The binder covers a patch of loops on a toxin from Alphaproteobacteria, together with parts of the neighboring strands and helices. This surface mixes charged and polar side chains with hydrophobic ones, and the binder is an antibody Fv.

Target sequence: MTIRLSGQAKSDLEEIRTYTVETWGRDQWLVYYRQLVTAFERITGDPDAGRDRSLFVPGMRSVNCQRHVIFYKRLDAADGAAVILRIVHQRRNMPALVYYEDLDGG

Starting design: VH: QVQLVQSGAEVKKPGASVKVSCKASGYNFLESSYEWVRQAPRQGLEWMGEIAPLRGKSRLNQKFKDRVTMTRDTSTSTVYMELSSLRSEDTAVYYCARTALTTFDTYWGQGTLVTVSS VL: DIVMTQTPLSLSVTPGQPASISCRSSQSLVDSLGVTDLYWYLHKPGQPPQLLIYEGSNRASGVPDRFSGSGSGTDFTLKISRVEAEDVGVYYCMQDAQYPNTFGGGTKVEIK

Folding the sequences together gives this model.
Amino acid sequence: MTIRLSGQAKSDLEEIRTYTVETWGRDQWLVYYRQLVTAFERITGDPDAGRDRSLFVPGMRSVNCQRHVIFYKRLDAADGAAVILRIVHQRRNMPALVYYEDLDGG
Amino acid sequence: QVQLVQSGAEVKKPGASVKVSCKASGYNFLESSYEWVRQAPRQGLEWMGEIAPLRGKSRLNQKFKDRVTMTRDTSTSTVYMELSSLRSEDTAVYYCARTALTTFDTYWGQGTLVTVSS
Amino acid sequence: DIVMTQTPLSLSVTPGQPASISCRSSQSLVDSLGVTDLYWYLHKPGQPPQLLIYEGSNRASGVPDRFSGSGSGTDFTLKISRVEAEDVGVYYCMQDAQYPNTFGGGTKVEIK
């Protein structure tokens, strides 16, 4: 099973990297990045784990990783791959999730 | 600052319906989840259901079967809970609560007393 | 439905002394990612409930560090290291692992 990042999730990850390096340095970013990768691997192992967010986007789930929430869903068209939709700081608003609702249908 | 203001207390007869409103101010109405919890006199807390205003989808406690409906009005940032076919055991304080998708800070409304009496 | 059983039903505590509240679920609240779907609330008379602990052990914003949550699987504990007068009320555990969400029966904490 593979994990895929959406374009917006890649952008989210870059923002986290930039902020963490500038605030805490490169060593702290590498620690935090490893924690994120570990969370992605756990999502791959059981993509039906986490909190049910289907009221917002059909099939969407979320897990917490440190100070961020990872939003993901399984894509049937992608051979059951799990796609990371967003990686959002737990104290920030969640813009623009609705347009991911058609990933499975599309 | 997020605030939840609920509609005022109501007195109803058995068999009637009640619709409680919960108006959110601040922002993030569409990217939050709203839950309804009630407490009957001398009883514990009881979860009634949840609505996500973004798509208007709800998830309801099956204990209430078809008696509960949850809706929202995005133009007024308001969620509603309607309970029909009221019985005396539906006498309770009804609370709405807001939890954002990315935080566990929960904001509660002040509660709405609904009294069902003959 | 997941049944949540709290003990004791009530506690009478001397100010400054510790208190411990137990919550047992009828099935595991921990998912395969290690996330615990257990929450603790305090309901004071005349106020709405307030969240104390989320995901088993994390204190909500503004909650003093004398409150701590612990446990795993089906057995959970809320501890108050030094009970103060403002801690009086009914404490509830709640699970969010399975719909419908369910609360424990409550534990009333009083100062003697």

Numbering runs sequentially along each chain. Binder residues are labelled heavy or light, and unlabelled residues belong to the target. All structures and outcomes here are computed predictions, with no assay behind them. Each candidate is made from, and compared with, the parent, meaning the best design so far.

Heavy Leu101, in CDR-H3, rests against target Arg53, Phe56, Phe71 and Met94 and makes a backbone hydrogen bond to Arg53. Would heavy Leu101 to Trp hurt how this binder sticks to the target?

Prediction: Yes, it is expected to hurt, and the parent stays. The candidate cannot be placed reliably on the target. The indole ring is probably too large for the space leucine fills.

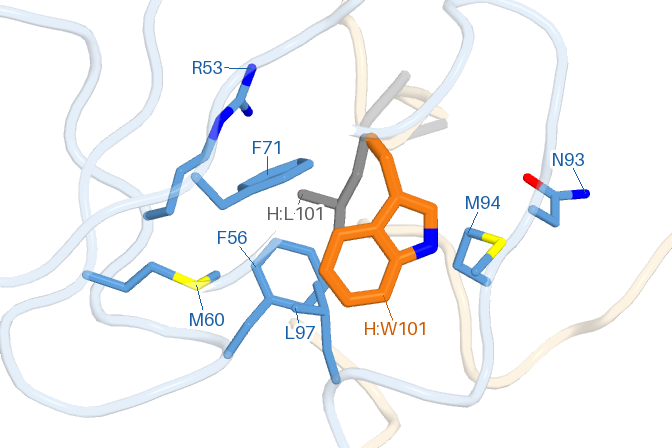
Heavy Leu101 to Trp, with the old side chain gray, the new one orange, and target residues including Arg53, Phe56, Phe71 and Met94 blue. Dashes in these pictures mark polar contacts in a single prediction; only those that persist from model to model count as bonds in the text.

Heavy Thr103, also in CDR-H3, only grazes Gln90. Is heavy Thr103 to Asn an improvement over the parent?

Prediction: Yes, an improvement, and this becomes the parent. Asparagine forms a hydrogen bond with the backbone of Gln90, suggesting that its amide reaches a partner the shorter threonine cannot.

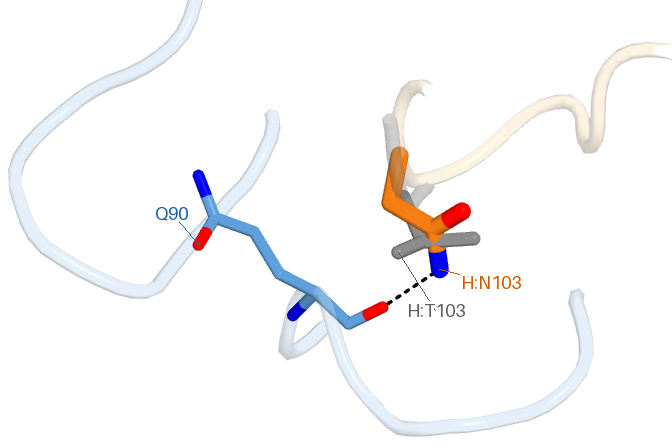
Heavy Thr103 to Asn, beside target Gln90.

Heavy Ala52, in CDR-H2, touches Leu55 and Phe56. Heavy Thr102, in CDR-H3, sits among Phe71, Val88, Gln90 and Met94, hydrogen bonding to the backbones of Gln90 and Arg92. What happens to binding with heavy Ala52 to Leu plus heavy Thr102 to His?

Prediction: It likely drops sharply, so neither is kept. No dependable bound arrangement emerges. Both substitutions add bulk and may crowd the interface, but their effects cannot be separated.

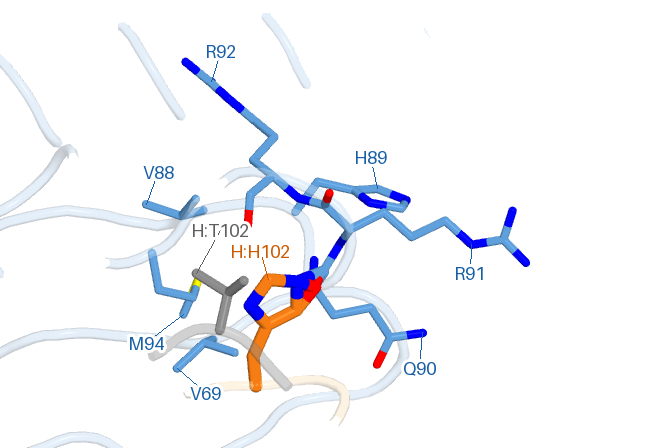
Heavy Thr102 to His, near target Val88, Gln90, Arg92 and Met94.

Does heavy Ala52 to Ile, at that same contact with Leu55 and Phe56, cost us anything in binding?

Prediction: Yes, modelled binding weakens, and alanine stays. Isoleucine still touches both residues, but heavy Leu54 loses its contact with Phe56. The larger side chain may nudge the loop out of position.

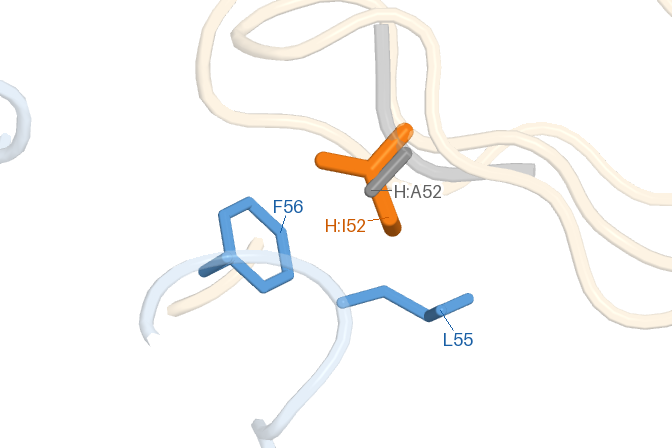
Heavy Ala52 to Ile, with target Leu55 and Phe56.

Heavy Arg55, in CDR-H2, lies against Pro58 and forms a salt bridge with target Glu101. Relative to the parent, does heavy Arg55 to Phe give a tighter or a looser binder?

Prediction: Neither; computed affinity about matches the parent, which is retained. The ring contacts Phe56 and Val98 instead. Hydrophobic contact may compensate, or the salt bridge may contribute little.

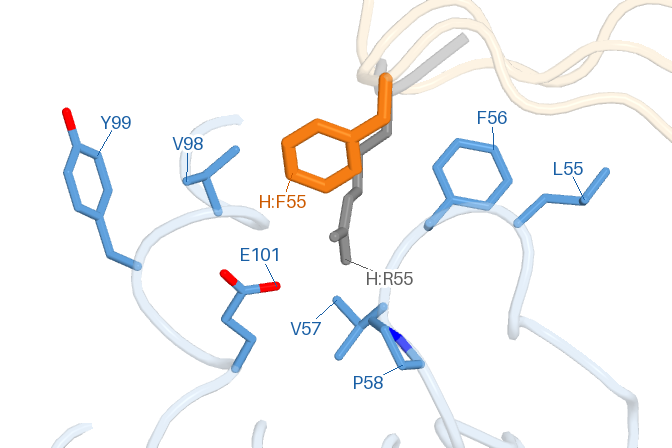
Heavy Arg55 to Phe, near target Phe56, Pro58, Val98 and Glu101.

Light Asn101, in CDR-L3, has no consistent contact with the target. Would light Asn101 to Tyr hurt binding?

Prediction: Yes, it is predicted to hurt and is set aside. Tyrosine finds no lasting partner either, while light Ser32 loses its packing against Asp46. The effect is presumably indirect, perhaps from the ring shifting nearby loops.

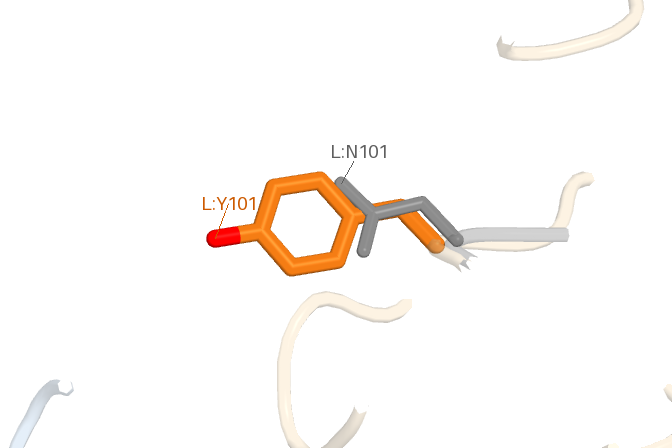
Light Asn101 to Tyr, with no target residue close enough to show.

Light Val35, in CDR-L1, just brushes Val63. Does light Val35 to Thr improve on the parent?

Prediction: Yes, it does, and it is carried forward. Threonine keeps the same marginal contact. Elsewhere, light Glu55 gains a hydrogen bond to Asn64, and light Asp31 loses one to the Gly50 backbone. A polar side chain of similar shape may suit this position, though the contacts do not clearly explain the gain.

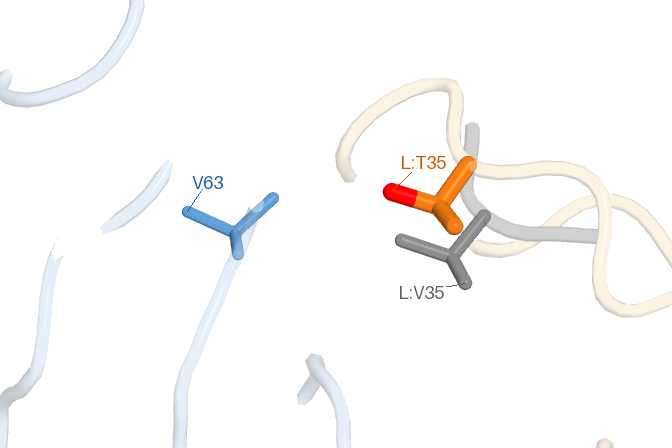
Light Val35 to Thr, beside target Val63.

Heavy Arg59, in CDR-H2, makes a salt bridge with Asp52, donates a hydrogen bond to Ser54 and leans on Leu55. What happens to binding with heavy Arg59 to Leu?

Prediction: It likely falls a long way, so arginine remains. The position of the candidate on the target becomes uncertain. Leucine offers neither a positive charge nor a side-chain hydrogen bond, which plausibly explains the loss.

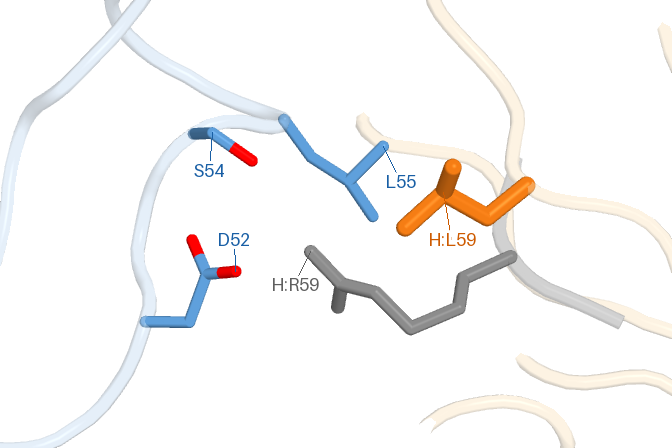
Heavy Arg59 to Leu, with target Asp52, Ser54 and Leu55.

Heavy Ser33, in CDR-H1, sits against Phe56. Does heavy Ser33 to Gly cost us anything?

Prediction: Yes, binding is expected to weaken, and the parent stands. Glycine hardly reaches Phe56. Heavy Arg98 gains a hydrogen bond to Asn93 and heavy Thr102 trades Met94 for Val69, but heavy Asn103 loses its bond to Gln90 and heavy Arg55 loses a contact with Phe56. Removing the side chain may leave a gap and let the surrounding loops shift.

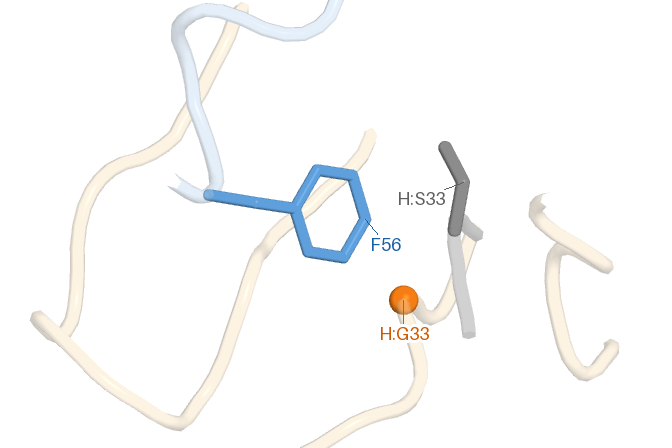
Heavy Ser33 to Gly, beside target Phe56.

Heavy Asn103 now lies against Gln90 and bonds to its backbone. Does the reversal, heavy Asn103 to Thr, give a tighter or a looser binder?

Prediction: Looser, as modelled, so asparagine is kept. Threonine only skims Gln90, and contacts from heavy Arg55 to Phe56 and heavy Phe104 to Arg51 also disappear. This supports the inference that the amide's hydrogen bond helps seat CDR-H3.

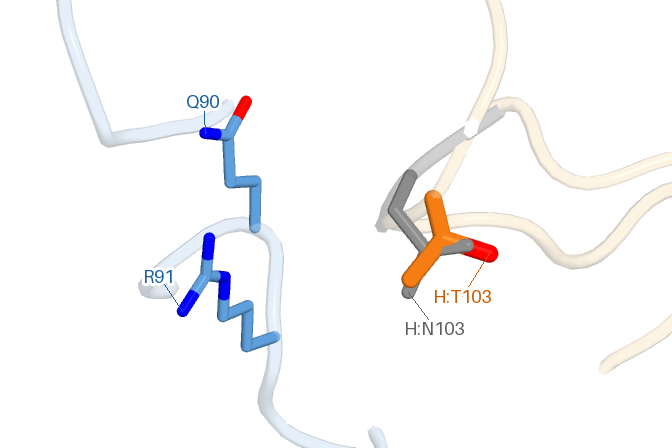
Heavy Asn103 to Thr, near target Gln90 and Arg91.

Heavy Leu54, in CDR-H2, touches Phe56. Light Leu33, in CDR-L1, nestles among Arg42, Ile43, Ala49 and Val63, with a backbone hydrogen bond to Arg42. Would heavy Leu54 to Arg plus light Leu33 to Phe hurt binding?

Prediction: Yes, the pair is predicted to hurt badly and is dropped. Arginine leaves Phe56 for Leu97, touching it and bonding to its backbone, while phenylalanine loses Ile43 and the bond to Arg42. Light Asp96 gains a backbone hydrogen bond to Arg51, but heavy Arg55, Lys57 and Phe104 part from target Glu101, Leu55 and Arg51, respectively. Either substitution could be disturbing a hydrophobic fit.

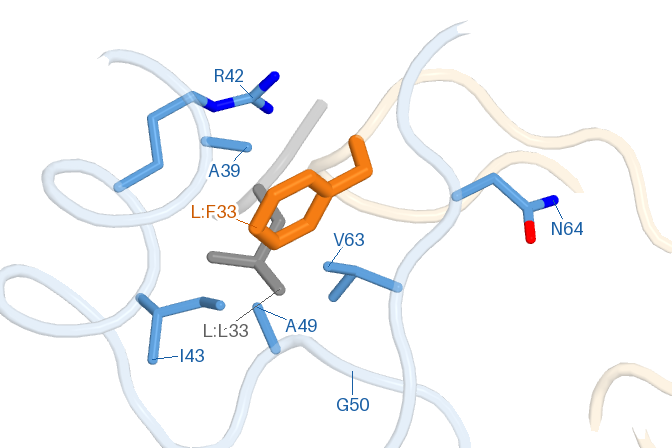
Light Leu33 to Phe, among target Arg42, Ile43, Ala49 and Val63.

Heavy Tyr27, in CDR-H1, grazes Asn93. Light Glu55, in CDR-L2, forms a salt bridge with Arg51 and a hydrogen bond with Asn64. Is heavy Tyr27 to Thr plus light Glu55 to Asp an improvement?

Prediction: No, it is on par, and the parent is unchanged. Threonine makes no persistent contact, and aspartate keeps only the salt bridge. Light Asp31 regains its bond to Gly50, while heavy Thr102 loses touch with Met94. Keeping the charge beside Arg51 may be what matters most here.

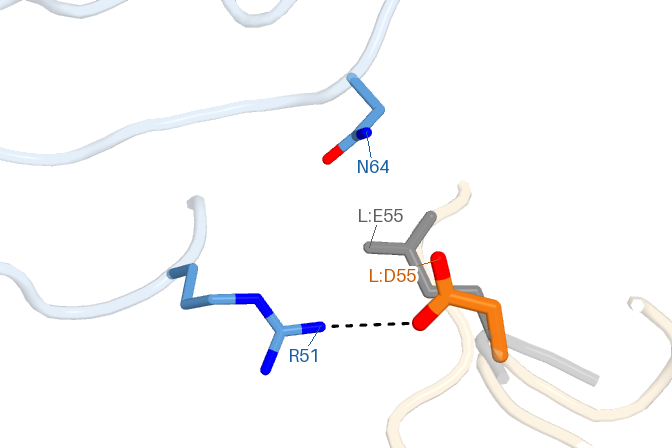
Light Glu55 to Asp, with target Arg51 and Asn64.

Heavy Arg59 engages Asp52, Ser54 and Leu55, while heavy Leu101 sits among Arg53, Phe56, Phe71, Met94 and Leu97. What happens to binding with heavy Arg59 to Tyr plus heavy Leu101 to Asp?

Prediction: It likely goes down steeply, and both are discarded. The modelled complex is too uncertain to assign contacts. Losing a salt bridge and burying a carboxylate among hydrophobic side chains could each contribute.

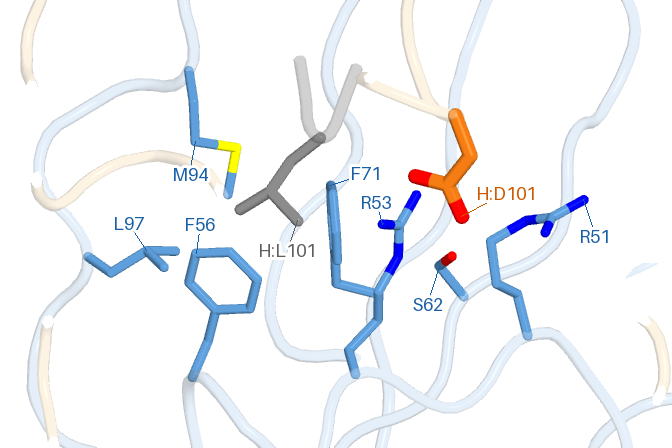
Heavy Leu101 to Asp, laid onto the parent's pose near target Arg53, Phe56, Phe71 and Met94.

Heavy Ala52 adjoins Leu55 and Phe56, and heavy Thr102 touches Phe71, Val88, Gln90 and Met94 while bonding to the Arg92 backbone. Does heavy Ala52 to Ile plus heavy Thr102 to Glu cost us anything?

Prediction: Yes, a large loss of binding is expected, so the parent holds. No trustworthy placement is found. Isoleucine alone is unfavorable in an earlier parent, and the deeper drop suggests that a long, charged glutamate also fits poorly.

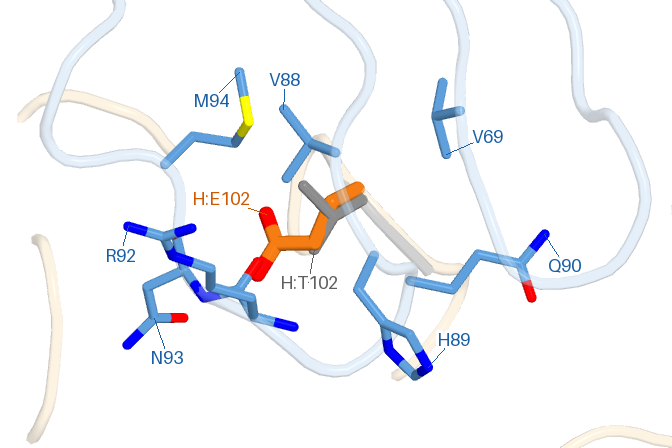
Heavy Thr102 to Glu, near target Val88, Gln90, Arg92 and Met94.

Light Tyr54 is a framework residue with no regular target partner. Does light Tyr54 to Leu give a tighter or a looser binder?

Prediction: Looser, as computed, and tyrosine stays. Leucine has no stable partner either, so contacts do not explain the result. The ring may support neighboring loops.

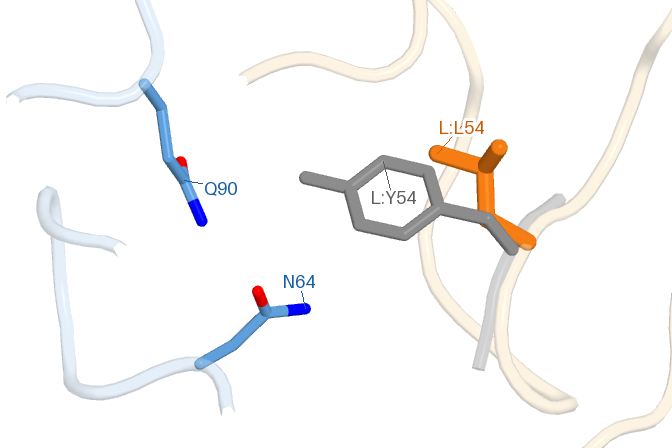
Light Tyr54 to Leu, with target Asn64 and Gln90.

In the current parent, heavy Arg55 touches Phe56 and Pro58 and pairs with Glu101. Would heavy Arg55 to Ser hurt binding?

Prediction: No, there is likely no real effect, and the parent is retained. Serine forms a hydrogen bond with the backbone of target Leu55, while heavy Lys57 loses contact with that residue. With phenylalanine also tolerated, the salt bridge appears dispensable.

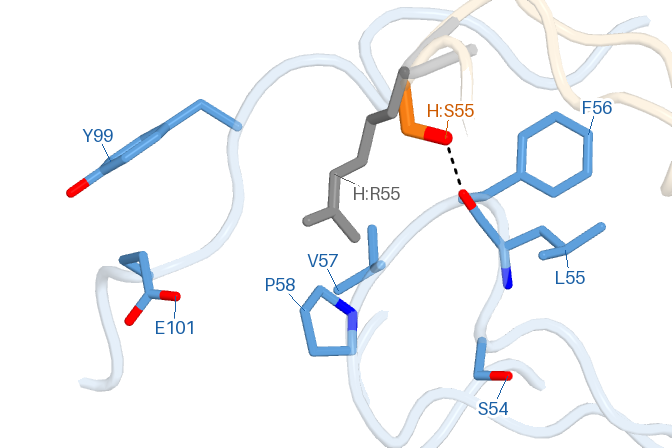
Heavy Arg55 to Ser, near target Leu55, Phe56, Pro58 and Glu101.

Heavy Lys57, in CDR-H2, lies along Leu55, and light Asp37, in CDR-L1, forms a salt bridge with Arg51. Is heavy Lys57 to Leu plus light Asp37 to Tyr an improvement over the parent?

Prediction: Yes, an improvement, and both are kept. Leucine maintains the Leu55 contact, while tyrosine lies against Arg51 and hydrogen bonds to its backbone. Light Asp31 regains its bond to Gly50, and heavy Arg55 loses Phe56. Leucine may better match its hydrophobic partner, and tyrosine may add packing around an arginine that already has acidic partners. Neither substitution can be credited alone.

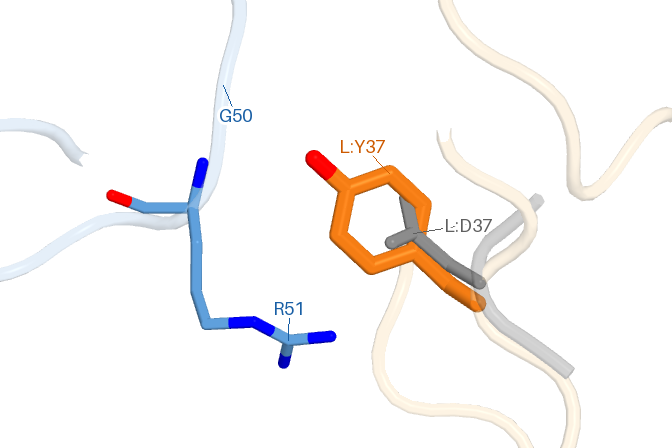
Light Asp37 to Tyr, beside target Gly50 and Arg51.

This last candidate is the best overall and is predicted to bind far better than the start. It carries heavy Lys57 to Leu, heavy Thr103 to Asn, light Val35 to Thr and light Asp37 to Tyr.

Final design: VH: QVQLVQSGAEVKKPGASVKVSCKASGYNFLESSYEWVRQAPRQGLEWMGEIAPLRGLSRLNQKFKDRVTMTRDTSTSTVYMELSSLRSEDTAVYYCARTALTNFDTYWGQGTLVTVSS VL: DIVMTQTPLSLSVTPGQPASISCRSSQSLVDSLGTTYLYWYLHKPGQPPQLLIYEGSNRASGVPDRFSGSGSGTDFTLKISRVEAEDVGVYYCMQDAQYPNTFGGGTKVEIK

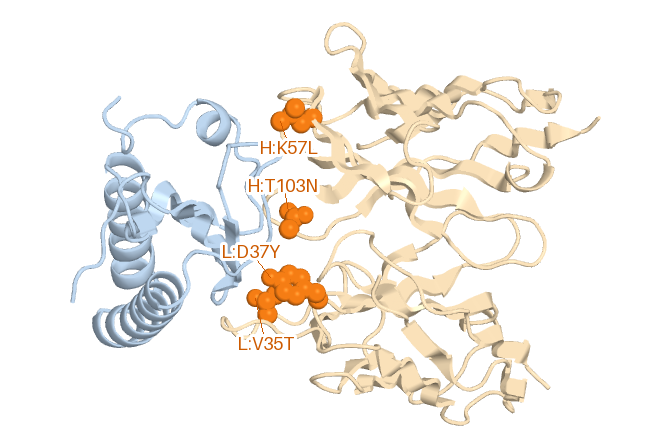
The whole final complex, with the target pale blue, the binder pale orange, and side chains that differ from the start as orange spheres.

Against this target, the predictions favor modestly sized side chains on the hydrophobic surface around Leu55, Phe56 and Phe71: leucine at heavy 101, alanine at heavy 52 and serine at heavy 33. They favor neutral hydrogen bonding groups along the backbone of Gln90 and Arg92, supplied by heavy Asn103 and heavy Thr102, and a positive heavy Arg59 opposite Asp52. Target Arg51 is best served by acidic light Glu55 and light Asp96, with aromatic light Tyr37, light Tyr39 and heavy Phe104 alongside. Threonine is preferred to valine at light 35. Leucines at heavy 54, heavy 57 and light 33 also look suitable, although they, like heavy Thr102 and light Tyr37, are judged only through paired substitutions. Heavy 55 accepts quite different side chains.

The predictions argue against extra bulk at heavy 52 or 101, glycine at heavy 33, losing heavy Arg59 and, less certainly, acids at heavy 101 or 102. They also favor keeping light Tyr54 and light Asn101, even though neither consistently touches the target.